# Antibody substitutions against a YdhG-like protein

The starting design is an antibody Fv set against a YdhG-like domain-containing protein from Bacteroidota, possibly a single domain of it. The structures and effects described here come from a prediction model, and real binding may differ.

Target sequence: MHVIKRLNIKELTVIDFIYKQKGKQHELLLLLHNFITGYDNIQASIKYGIPFYSLTKPICYLNPQKKGGVELVFWNAAKMKKSLPILDMKNRKWMAGITYTDISNLDFELLDEIIQESISADPSIGIKKSSK

Starting design: VH: QVQLKQSDAELVKPGASVKISCKASGYNLRFGVSHWVKQKPEQGLDWIGYIKTKYGTTKYNEKFKDKVTLTADKSSSTASMHLNSLTSEDSAVYFCKRELVIFLYWGQGTTLTVSS VL: DILMTQSHKFMSTSVGDRVSITCKASQDVYYGLAWYQQKPGRSPKVLIYSISHRYTGVPDRFTGSGSGTDFTLTISNVQSEDLTDYFCQQSFSYPLTFGVGTKLELK

Computed backbone of the complex, before any changes:
Amino acid sequence: MHVIKRLNIKELTVIDFIYKQKGKQHELLLLLHNFITGYDNIQASIKYGIPFYSLTKPICYLNPQKKGGVELVFWNAAKMKKSLPILDMKNRKWMAGITYTDISNLDFELLDEIIQESISADPSIGIKKSSK
Amino acid sequence: QVQLKQSDAELVKPGASVKISCKASGYNLRFGVSHWVKQKPEQGLDWIGYIKTKYGTTKYNEKFKDKVTLTADKSSSTASMHLNSLTSEDSAVYFCKRELVIFLYWGQGTTLTVSS
Amino acid sequence: DILMTQSHKFMSTSVGDRVSITCKASQDVYYGLAWYQQKPGRSPKVLIYSISHRYTGVPDRFTGSGSGTDFTLTISNVQSEDLTDYFCQQSFSYPLTFGVGTKLELK
Repeated sequence: MHVIKRLNIKELTVIDFIYKQKGKQHELLLLLHNFITGYDNIQASIKYGIPFYSLTKPICYLNPQKKGGVELVFWNAAKMKKSLPILDMKNRKWMAGITYTDISNLDFELLDEIIQESISADPSIGIKKSSK
Repeated sequence: QVQLKQSDAELVKPGASVKISCKASGYNLRFGVSHWVKQKPEQGLDWIGYIKTKYGTTKYNEKFKDKVTLTADKSSSTASMHLNSLTSEDSAVYFCKRELVIFLYWGQGTTLTVSS
Repeated sequence: DILMTQSHKFMSTSVGDRVSITCKASQDVYYGLAWYQQKPGRSPKVLIYSISHRYTGVPDRFTGSGSGTDFTLTISNVQSEDLTDYFCQQSFSYPLTFGVGTKLELK
């Protein structure tokens, strides 16, 4: 019996989403997507109409803003004690993010530290997932 | 300004091993993906594999997995390709290609000649 | 493995002309398609990524188009420095694979 490798169809829908965006938002989404998916085992999918990035559970999502720019929001930010002070919770209870308006605003060293903490955080807050 | 400098051309005998290096300047190697590509005259390019420099994660083209070992040294910003059990079929120009997120950089190439 | 086919190994043209180089993938590669230029003895230079996006510093006379499995690099107003090799690459699926190239020659 052959094991047939399957293409990740969920990741294709994220790529389609990114290429539907224009200008600086397209550039930001493409750059952030490539950076986030550069970490091992992260799966990209569209959830609630926007790109989500998950290991077993969601760790972050990208939200293009109507005023321009892209917010990167961490699902479990309330547990990310080192990163939380530099993230913006707005009116959210557990999630916090950082908004980029131009690719020149990206600090890769800082973003790497935030993502690593996000990956290592205990997933006590999250959206329940149906099996299958 | 990002630049990739590969090690000098090598002339080696069959059965030997060789290390081809690729040193980056102008950025931190930590976040890049280093790809390696083989080019023989009048033949296409063959993708050998990559190494993600952050954690050393590798992926190899199946046709090279027993020939090649990829390593990276973050402190020197150097990625290296080790080729073992060399034969004349390994004679080629080898390129390193660096992906820094969406930015692409190529080294100048390293000519390997395996001659008896 | 995804096979990348460039049906013409050689193409003849004149300075000032418009030429189109084609590349066909053995399956859908979605946005994972790039075009490279390579001069003899030099490393490849990326011209186009994601089918149609010009890389930084690439002149507007280079345009990429296509979708699915069929892709085209078009060079308008060919310059003498453009008379060299061009190849496509897919980055959709590992192993990454390349077309064997098309050499653009003076007519």

Binder residues carry HC or LC, for heavy or light chain, and all others belong to the target. Numbering runs sequentially along each chain and follows no antibody scheme.

The design sits mainly on helices. HC Phe31 rests against Phe35, Phe108, Glu109 and Asp112, flanked by salt bridges from HC Arg30 to Glu109 and from HC Lys54 to Asp112. HC Tyr55 hydrogen-bonds to Gln116, and CDR-H3 reaches Leu30, Leu31 and Asn34. The light chain covers Leu12, Ile15, Asp16 and Tyr19. Each step modifies the incumbent, the best design so far, and is compared with it.

## HC p.Lys54Arg + HC p.Ile102Pro + LC p.His53Tyr

HC Lys54 in CDR-H2 pairs with Asp112, HC Ile102 in CDR-H3 leans on Leu30, and LC His53 in CDR-L2 lies against Tyr19. Are these substitutions ones to keep or toss, binding-wise?

Keep; predicted binding improves, and all three enter the incumbent. The pose shifts. HC Arg54 retains the salt bridge and reaches Tyr39, HC Pro102 meets Leu31, and LC Tyr53 spans Tyr19 and His26 while hydrogen-bonding to the Tyr19 backbone. Wider coverage or a stiffer loop may help, but no single substitution can be credited.

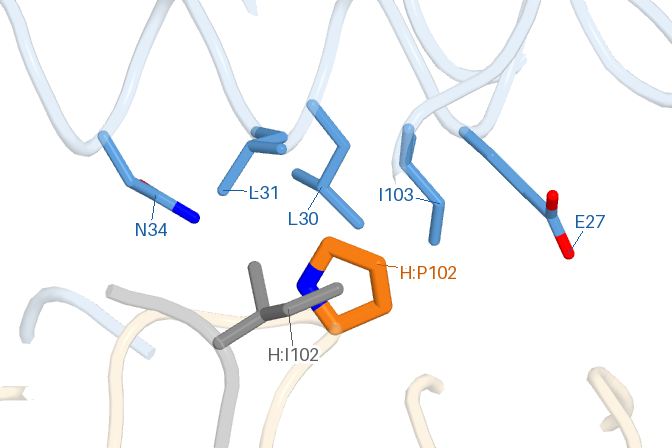
HC p.Ile102Pro near Leu30, Leu31 and Asn34, with the old side chain gray, the new one orange and target residues blue. Throughout, dashed lines are the polar contacts of just the one model drawn; the text follows the consensus of the predictions, so the two can differ.

## LC p.Tyr31Asn

LC Tyr31 in CDR-L1 lies across Ile15 and Tyr19 and hydrogen-bonds to Asp16. What does asparagine here do to affinity?

It lowers predicted affinity sharply, so tyrosine stays. LC Asn31 still hydrogen-bonds to Asp16 but loses Ile15 and Tyr19. The ring's broad contact with the helix seems to supply something a hydrogen bond alone cannot.

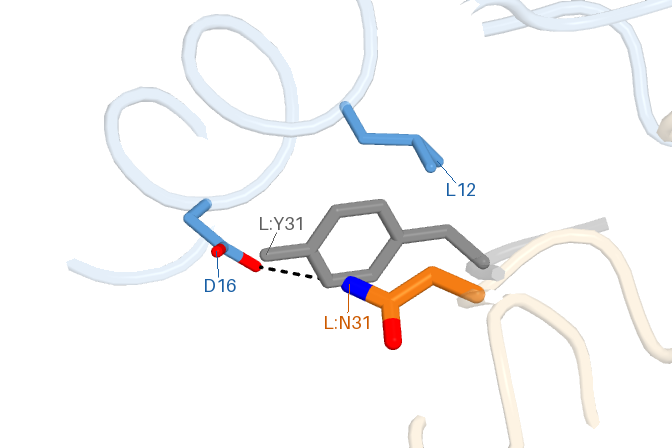
LC p.Tyr31Asn near Leu12 and Asp16, with the old binder laid onto the new pose.

## HC p.Leu100Asp + HC p.Val101Phe + LC p.Tyr49Phe

In CDR-H3, HC Leu100 nestles among Leu31, Asn34, Phe35 and Phe108, while HC Val101 touches Met1 and Leu30 and makes a backbone hydrogen bond to Asn34. Framework residue LC Tyr49 grazes His26, Glu27 and Leu30. Is this trio likely to strengthen binding?

No, it is predicted to weaken it severely, and the incumbent stands. The model cannot place the binder reliably, so the new contacts are unknown. Burying a charged aspartate in a largely hydrophobic patch is a plausible cause, though the other substitutions may contribute.

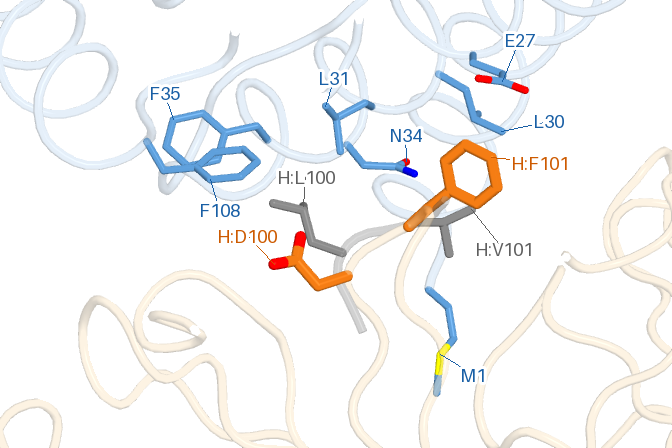
HC p.Leu100Asp + HC p.Val101Phe near Leu30, Leu31, Asn34, Phe35 and Phe108.

## HC p.Glu99Phe

HC Glu99 in CDR-H3 only brushes Met1. What consequence does phenylalanine here have for binding?

Modelled binding becomes weaker, and glutamate is retained. The ring settles against Met1, but LC Ser91 and LC Phe92 lose backbone hydrogen bonds to Ile4 and Lys5. The added bulk may disturb the target's N-terminal segment, although those bonds could simply be fragile.

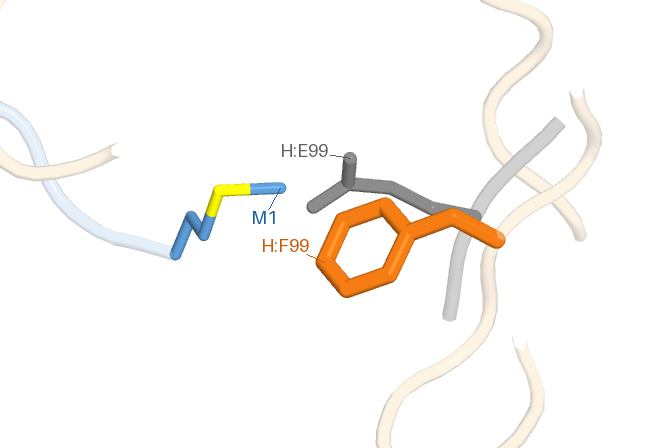
HC p.Glu99Phe beside Met1.

## HC p.Tyr27Trp

HC Tyr27 in CDR-H1 rests on Phe108. Does tryptophan strengthen or weaken the complex?

Neither, by prediction, and the incumbent remains. HC Trp27 meets the same Phe108, so the larger ring apparently adds little. The bonds to Ile4 and Lys5 vanish here too, at no evident cost, which makes them a doubtful explanation for the previous step.

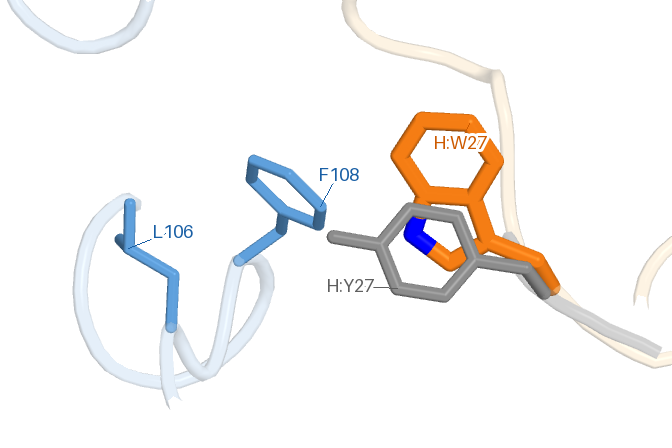
HC p.Tyr27Trp near Leu106 and Phe108.

## LC p.Val29Ala

LC Val29 in CDR-L1 makes only glancing contact with Ile4. Were the binder to carry alanine instead, how would it fare?

Likely on par with the incumbent, which keeps its place. LC Ala29 has no consistent contact with the target, and neighboring LC Tyr30 picks up Leu12. The valine's light touch probably contributes little.

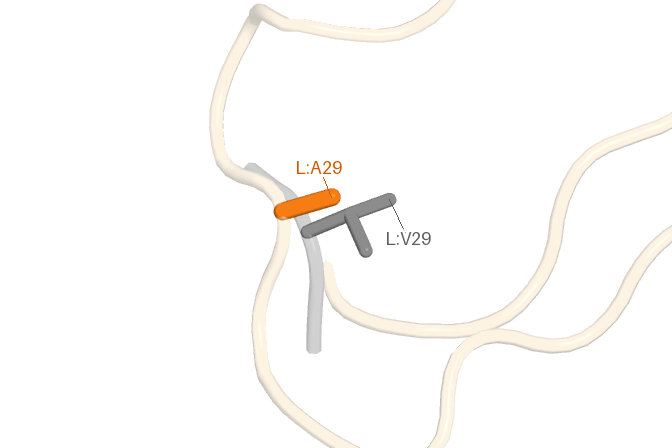
LC p.Val29Ala, with no target residue close enough to be drawn.

## HC p.Lys59Phe

HC Lys59 in CDR-H2 lies against Arg6, putting like charges close together. For binding, is phenylalanine one to keep or toss?

Either; predicted binding is about the same, so lysine stays by default. HC Phe59 removes the charge but finds no lasting partner. Any relief from repulsion may be offset by the lost contact, or both may be minor.

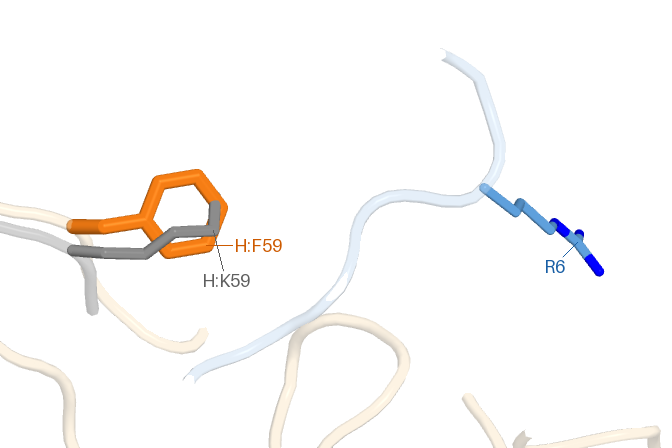
HC p.Lys59Phe beside Arg6.

## LC p.Phe92Tyr

LC Phe92 in CDR-L3 lies along Ile4 and Lys5, joined to them by backbone-to-backbone hydrogen bonds. What does tyrosine here do to affinity?

Nothing meaningful; computed affinity holds steady and the substitution is not adopted. LC Tyr92 reproduces these contacts. Backbone bonds need no particular side chain, and the added hydroxyl appears to gain nothing.

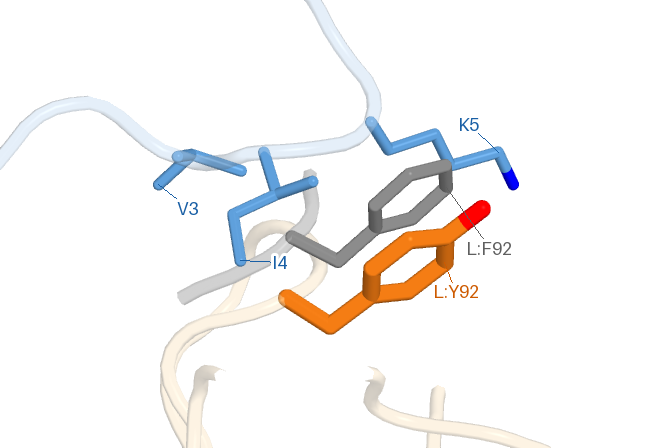
LC p.Phe92Tyr alongside Val3, Ile4 and Lys5.

## HC p.Asn28Phe

HC Asn28 in CDR-H1 hydrogen-bonds to Glu109. Is phenylalanine likely to strengthen binding?

No, it is predicted to be neutral, and asparagine remains. HC Phe28 gives up the bond and forms no stable contact in exchange. That bond may be worth little, as is common where water competes for polar groups.

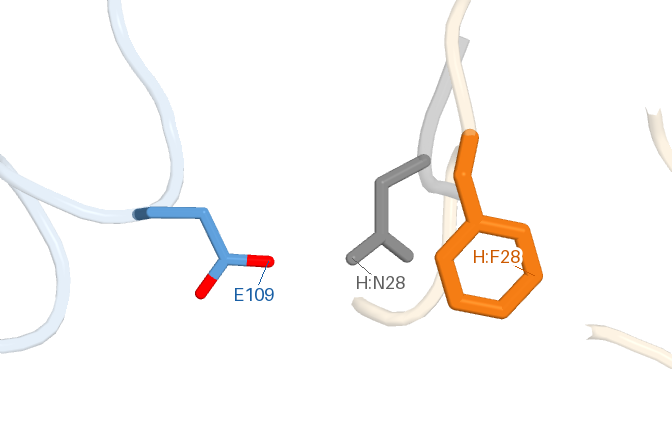
HC p.Asn28Phe near Glu109.

## HC p.Lys59Gln

HC Lys59 still sits against the positively charged Arg6. What consequence does a neutral, polar glutamine have for binding?

None of note in the model, so the incumbent carries on. Like the phenylalanine, HC Gln59 does not engage the target consistently. With such different replacements giving the same result, the nearby like charges seem to be no serious handicap.

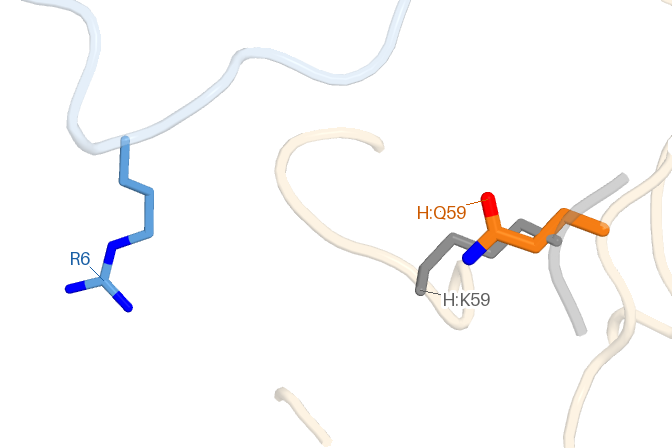
HC p.Lys59Gln beside Arg6.

## HC p.Tyr55Phe

HC Tyr55 in CDR-H2 now rests on the loop residues Tyr39 and Asp40. Does removing its hydroxyl strengthen or weaken the complex?

It is predicted to strengthen it, and HC Phe55 joins the incumbent. The ring keeps Tyr39 and leaves Asp40, while HC Arg54 loses Tyr39 and LC Tyr30 gains Leu12. These contacts do not clearly explain the improvement. One possibility is that the hydroxyl was shedding water without gaining a good hydrogen bond.

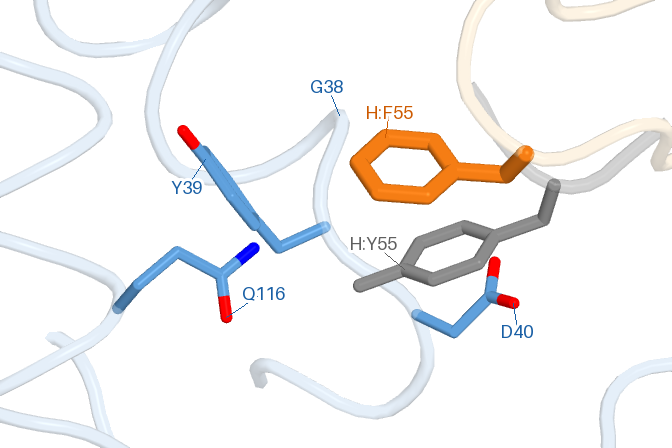
HC p.Tyr55Phe near Gly38, Tyr39, Asp40 and Gln116.

## HC p.Arg30Lys + HC p.Lys52Glu + HC p.Thr57Ser

HC Arg30 in CDR-H1 forms salt bridges with Glu109 and Asp112. In CDR-H2, HC Lys52 pairs with Asp40, which HC Thr57 just skims. With all three replaced, how would the binder fare?

Likely worse than the incumbent, so none is carried forward. HC Lys30 preserves the salt bridges, HC Ser57 loses touch, and HC Glu52 trades Asp40 for Lys5. Reversing a charge beside the acidic Asp40 is the natural suspect, but this step does not isolate it.

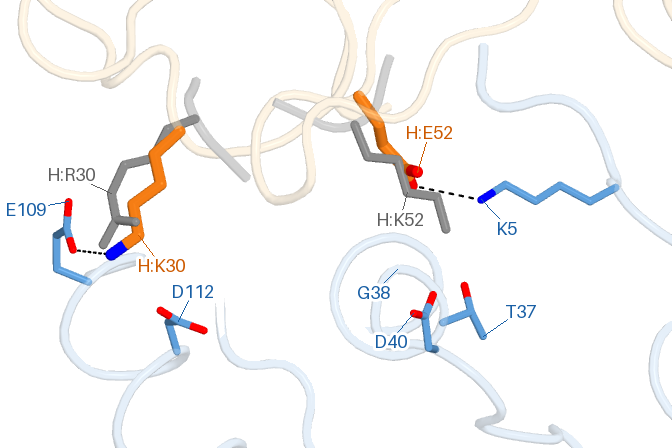
HC p.Arg30Lys + HC p.Lys52Glu near Lys5, Asp40, Glu109 and Asp112.

## HC p.Val101Leu

HC Val101 in CDR-H3 touches Leu30 and hydrogen-bonds through its backbone to Asn34. Is leucine one to keep or toss?

Keep; modelled binding improves, making this the new incumbent. HC Leu101 holds the same contacts, and HC Pro102 now reaches Leu30 as well. A slightly longer aliphatic side chain may fit this hydrophobic surface more snugly. Size alone need not help, since phenylalanine here was part of a much poorer combination.

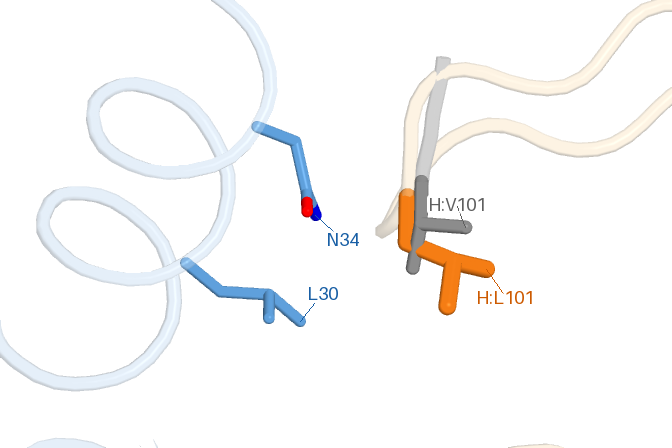
HC p.Val101Leu beside Leu30 and Asn34.

## LC p.Tyr30Phe

LC Tyr30 in CDR-L1 leans on Leu12. What does losing its hydroxyl do to affinity?

Expected affinity hardly moves, and tyrosine is kept. LC Phe30 meets Leu12 just as before, suggesting that the ring makes the contact and the hydroxyl matters little.

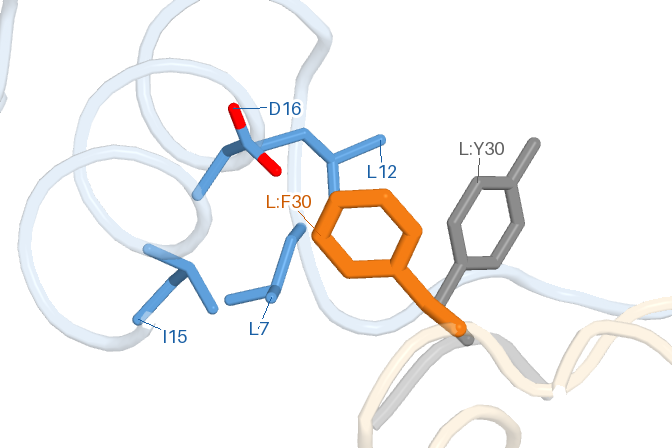
LC p.Tyr30Phe near Leu7, Leu12, Ile15 and Asp16.

## HC p.Leu100Trp + HC p.Phe103Leu + LC p.Tyr31Gly

In CDR-H3, HC Leu100 contacts Leu31, Asn34, Phe35 and Phe108, and HC Phe103 contacts Leu31 and Ile103. LC Tyr31 in CDR-L1 covers Ile15, Asp16 and Tyr19, with a hydrogen bond to Asp16. Are these substitutions likely to strengthen binding?

No, predicted binding falls steeply, and the incumbent is unchanged. The pose shifts, though both new HC side chains keep their predecessors' partners. LC Gly31 scarcely reaches Tyr19. Losing that ring could account for much of the drop, given the asparagine result, but the HC substitutions may also fit poorly.

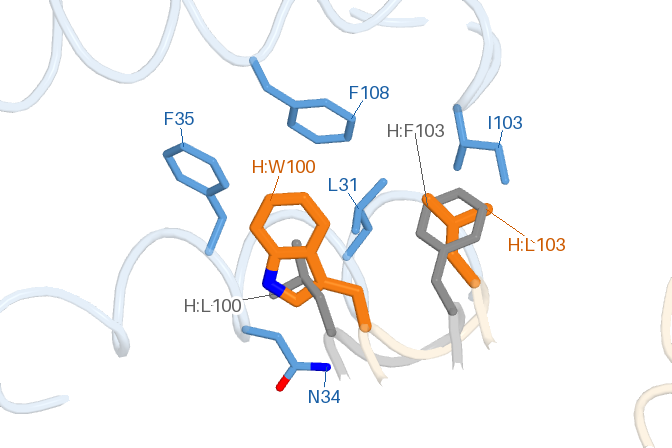
HC p.Leu100Trp + HC p.Phe103Leu near Leu31, Asn34, Phe35, Ile103 and Phe108.

## HC p.Arg30Lys

HC Arg30 in CDR-H1 currently forms a salt bridge with Glu109. What consequence does lysine alone have for binding?

Essentially none is predicted, and arginine stays. HC Lys30 keeps the bridge, so either positive side chain seems to serve. This points to HC p.Lys52Glu or HC p.Thr57Ser as the source of the earlier combination's decline.

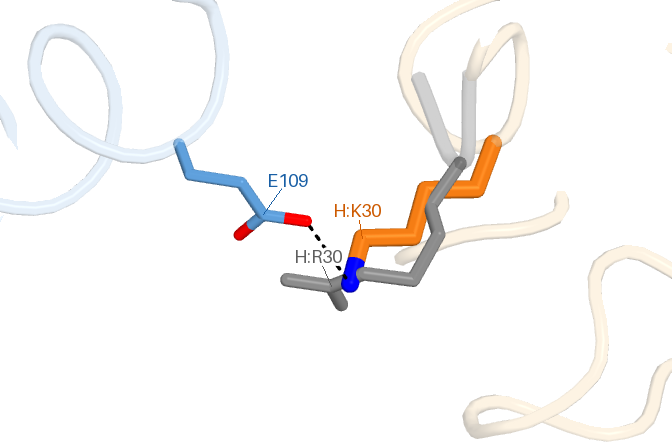
HC p.Arg30Lys beside Glu109.

## The resulting design

The best design carries HC p.Lys54Arg + HC p.Tyr55Phe + HC p.Val101Leu + HC p.Ile102Pro + LC p.His53Tyr. It is predicted to bind far better than the start, with a confidently modelled interface.

Final design: VH: QVQLKQSDAELVKPGASVKISCKASGYNLRFGVSHWVKQKPEQGLDWIGYIKTRFGTTKYNEKFKDKVTLTADKSSSTASMHLNSLTSEDSAVYFCKRELLPFLYWGQGTTLTVSS VL: DILMTQSHKFMSTSVGDRVSITCKASQDVYYGLAWYQQKPGRSPKVLIYSISYRYTGVPDRFTGSGSGTDFTLTISNVQSEDLTDYFCQQSFSYPLTFGVGTKLELK

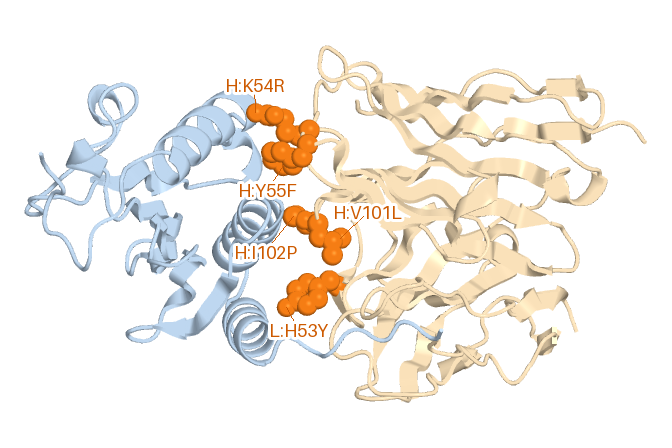
The whole final complex, with the target pale blue, the binder pale orange and side chains that differ from the start as orange spheres.

## What does this target want from a binder?

The predictions favor a hydrophobic CDR-H3 over Leu30, Leu31, Phe35, Ile103 and Phe108, supplied by HC Leu100, HC Leu101, HC Pro102 and HC Phe103. Of these, only leucine at HC 101 shows its benefit in isolation. HC Phe31, never varied, adds a ring against Phe35 and Phe108.

They also favor aromatic coverage elsewhere, most clearly LC Tyr31 across Ile15, Asp16 and Tyr19. LC Tyr53 extends that coverage to His26, and phenylalanine outperforms tyrosine at HC 55, beside Tyr39. The favored design meets acidic residues with positive charges: arginine or lysine at HC 30 for Glu109, HC Arg54 for Asp112, and HC Lys52 for Asp40.

The substitutions tried at HC 27, 28 and 59 and LC 29, 30 and 92 make little predicted difference. The model argues against small residues at LC 31 and phenylalanine at HC 99. Less certainly, because they appear only in combinations, it disfavors aspartate or tryptophan at HC 100 and a negative charge at HC 52.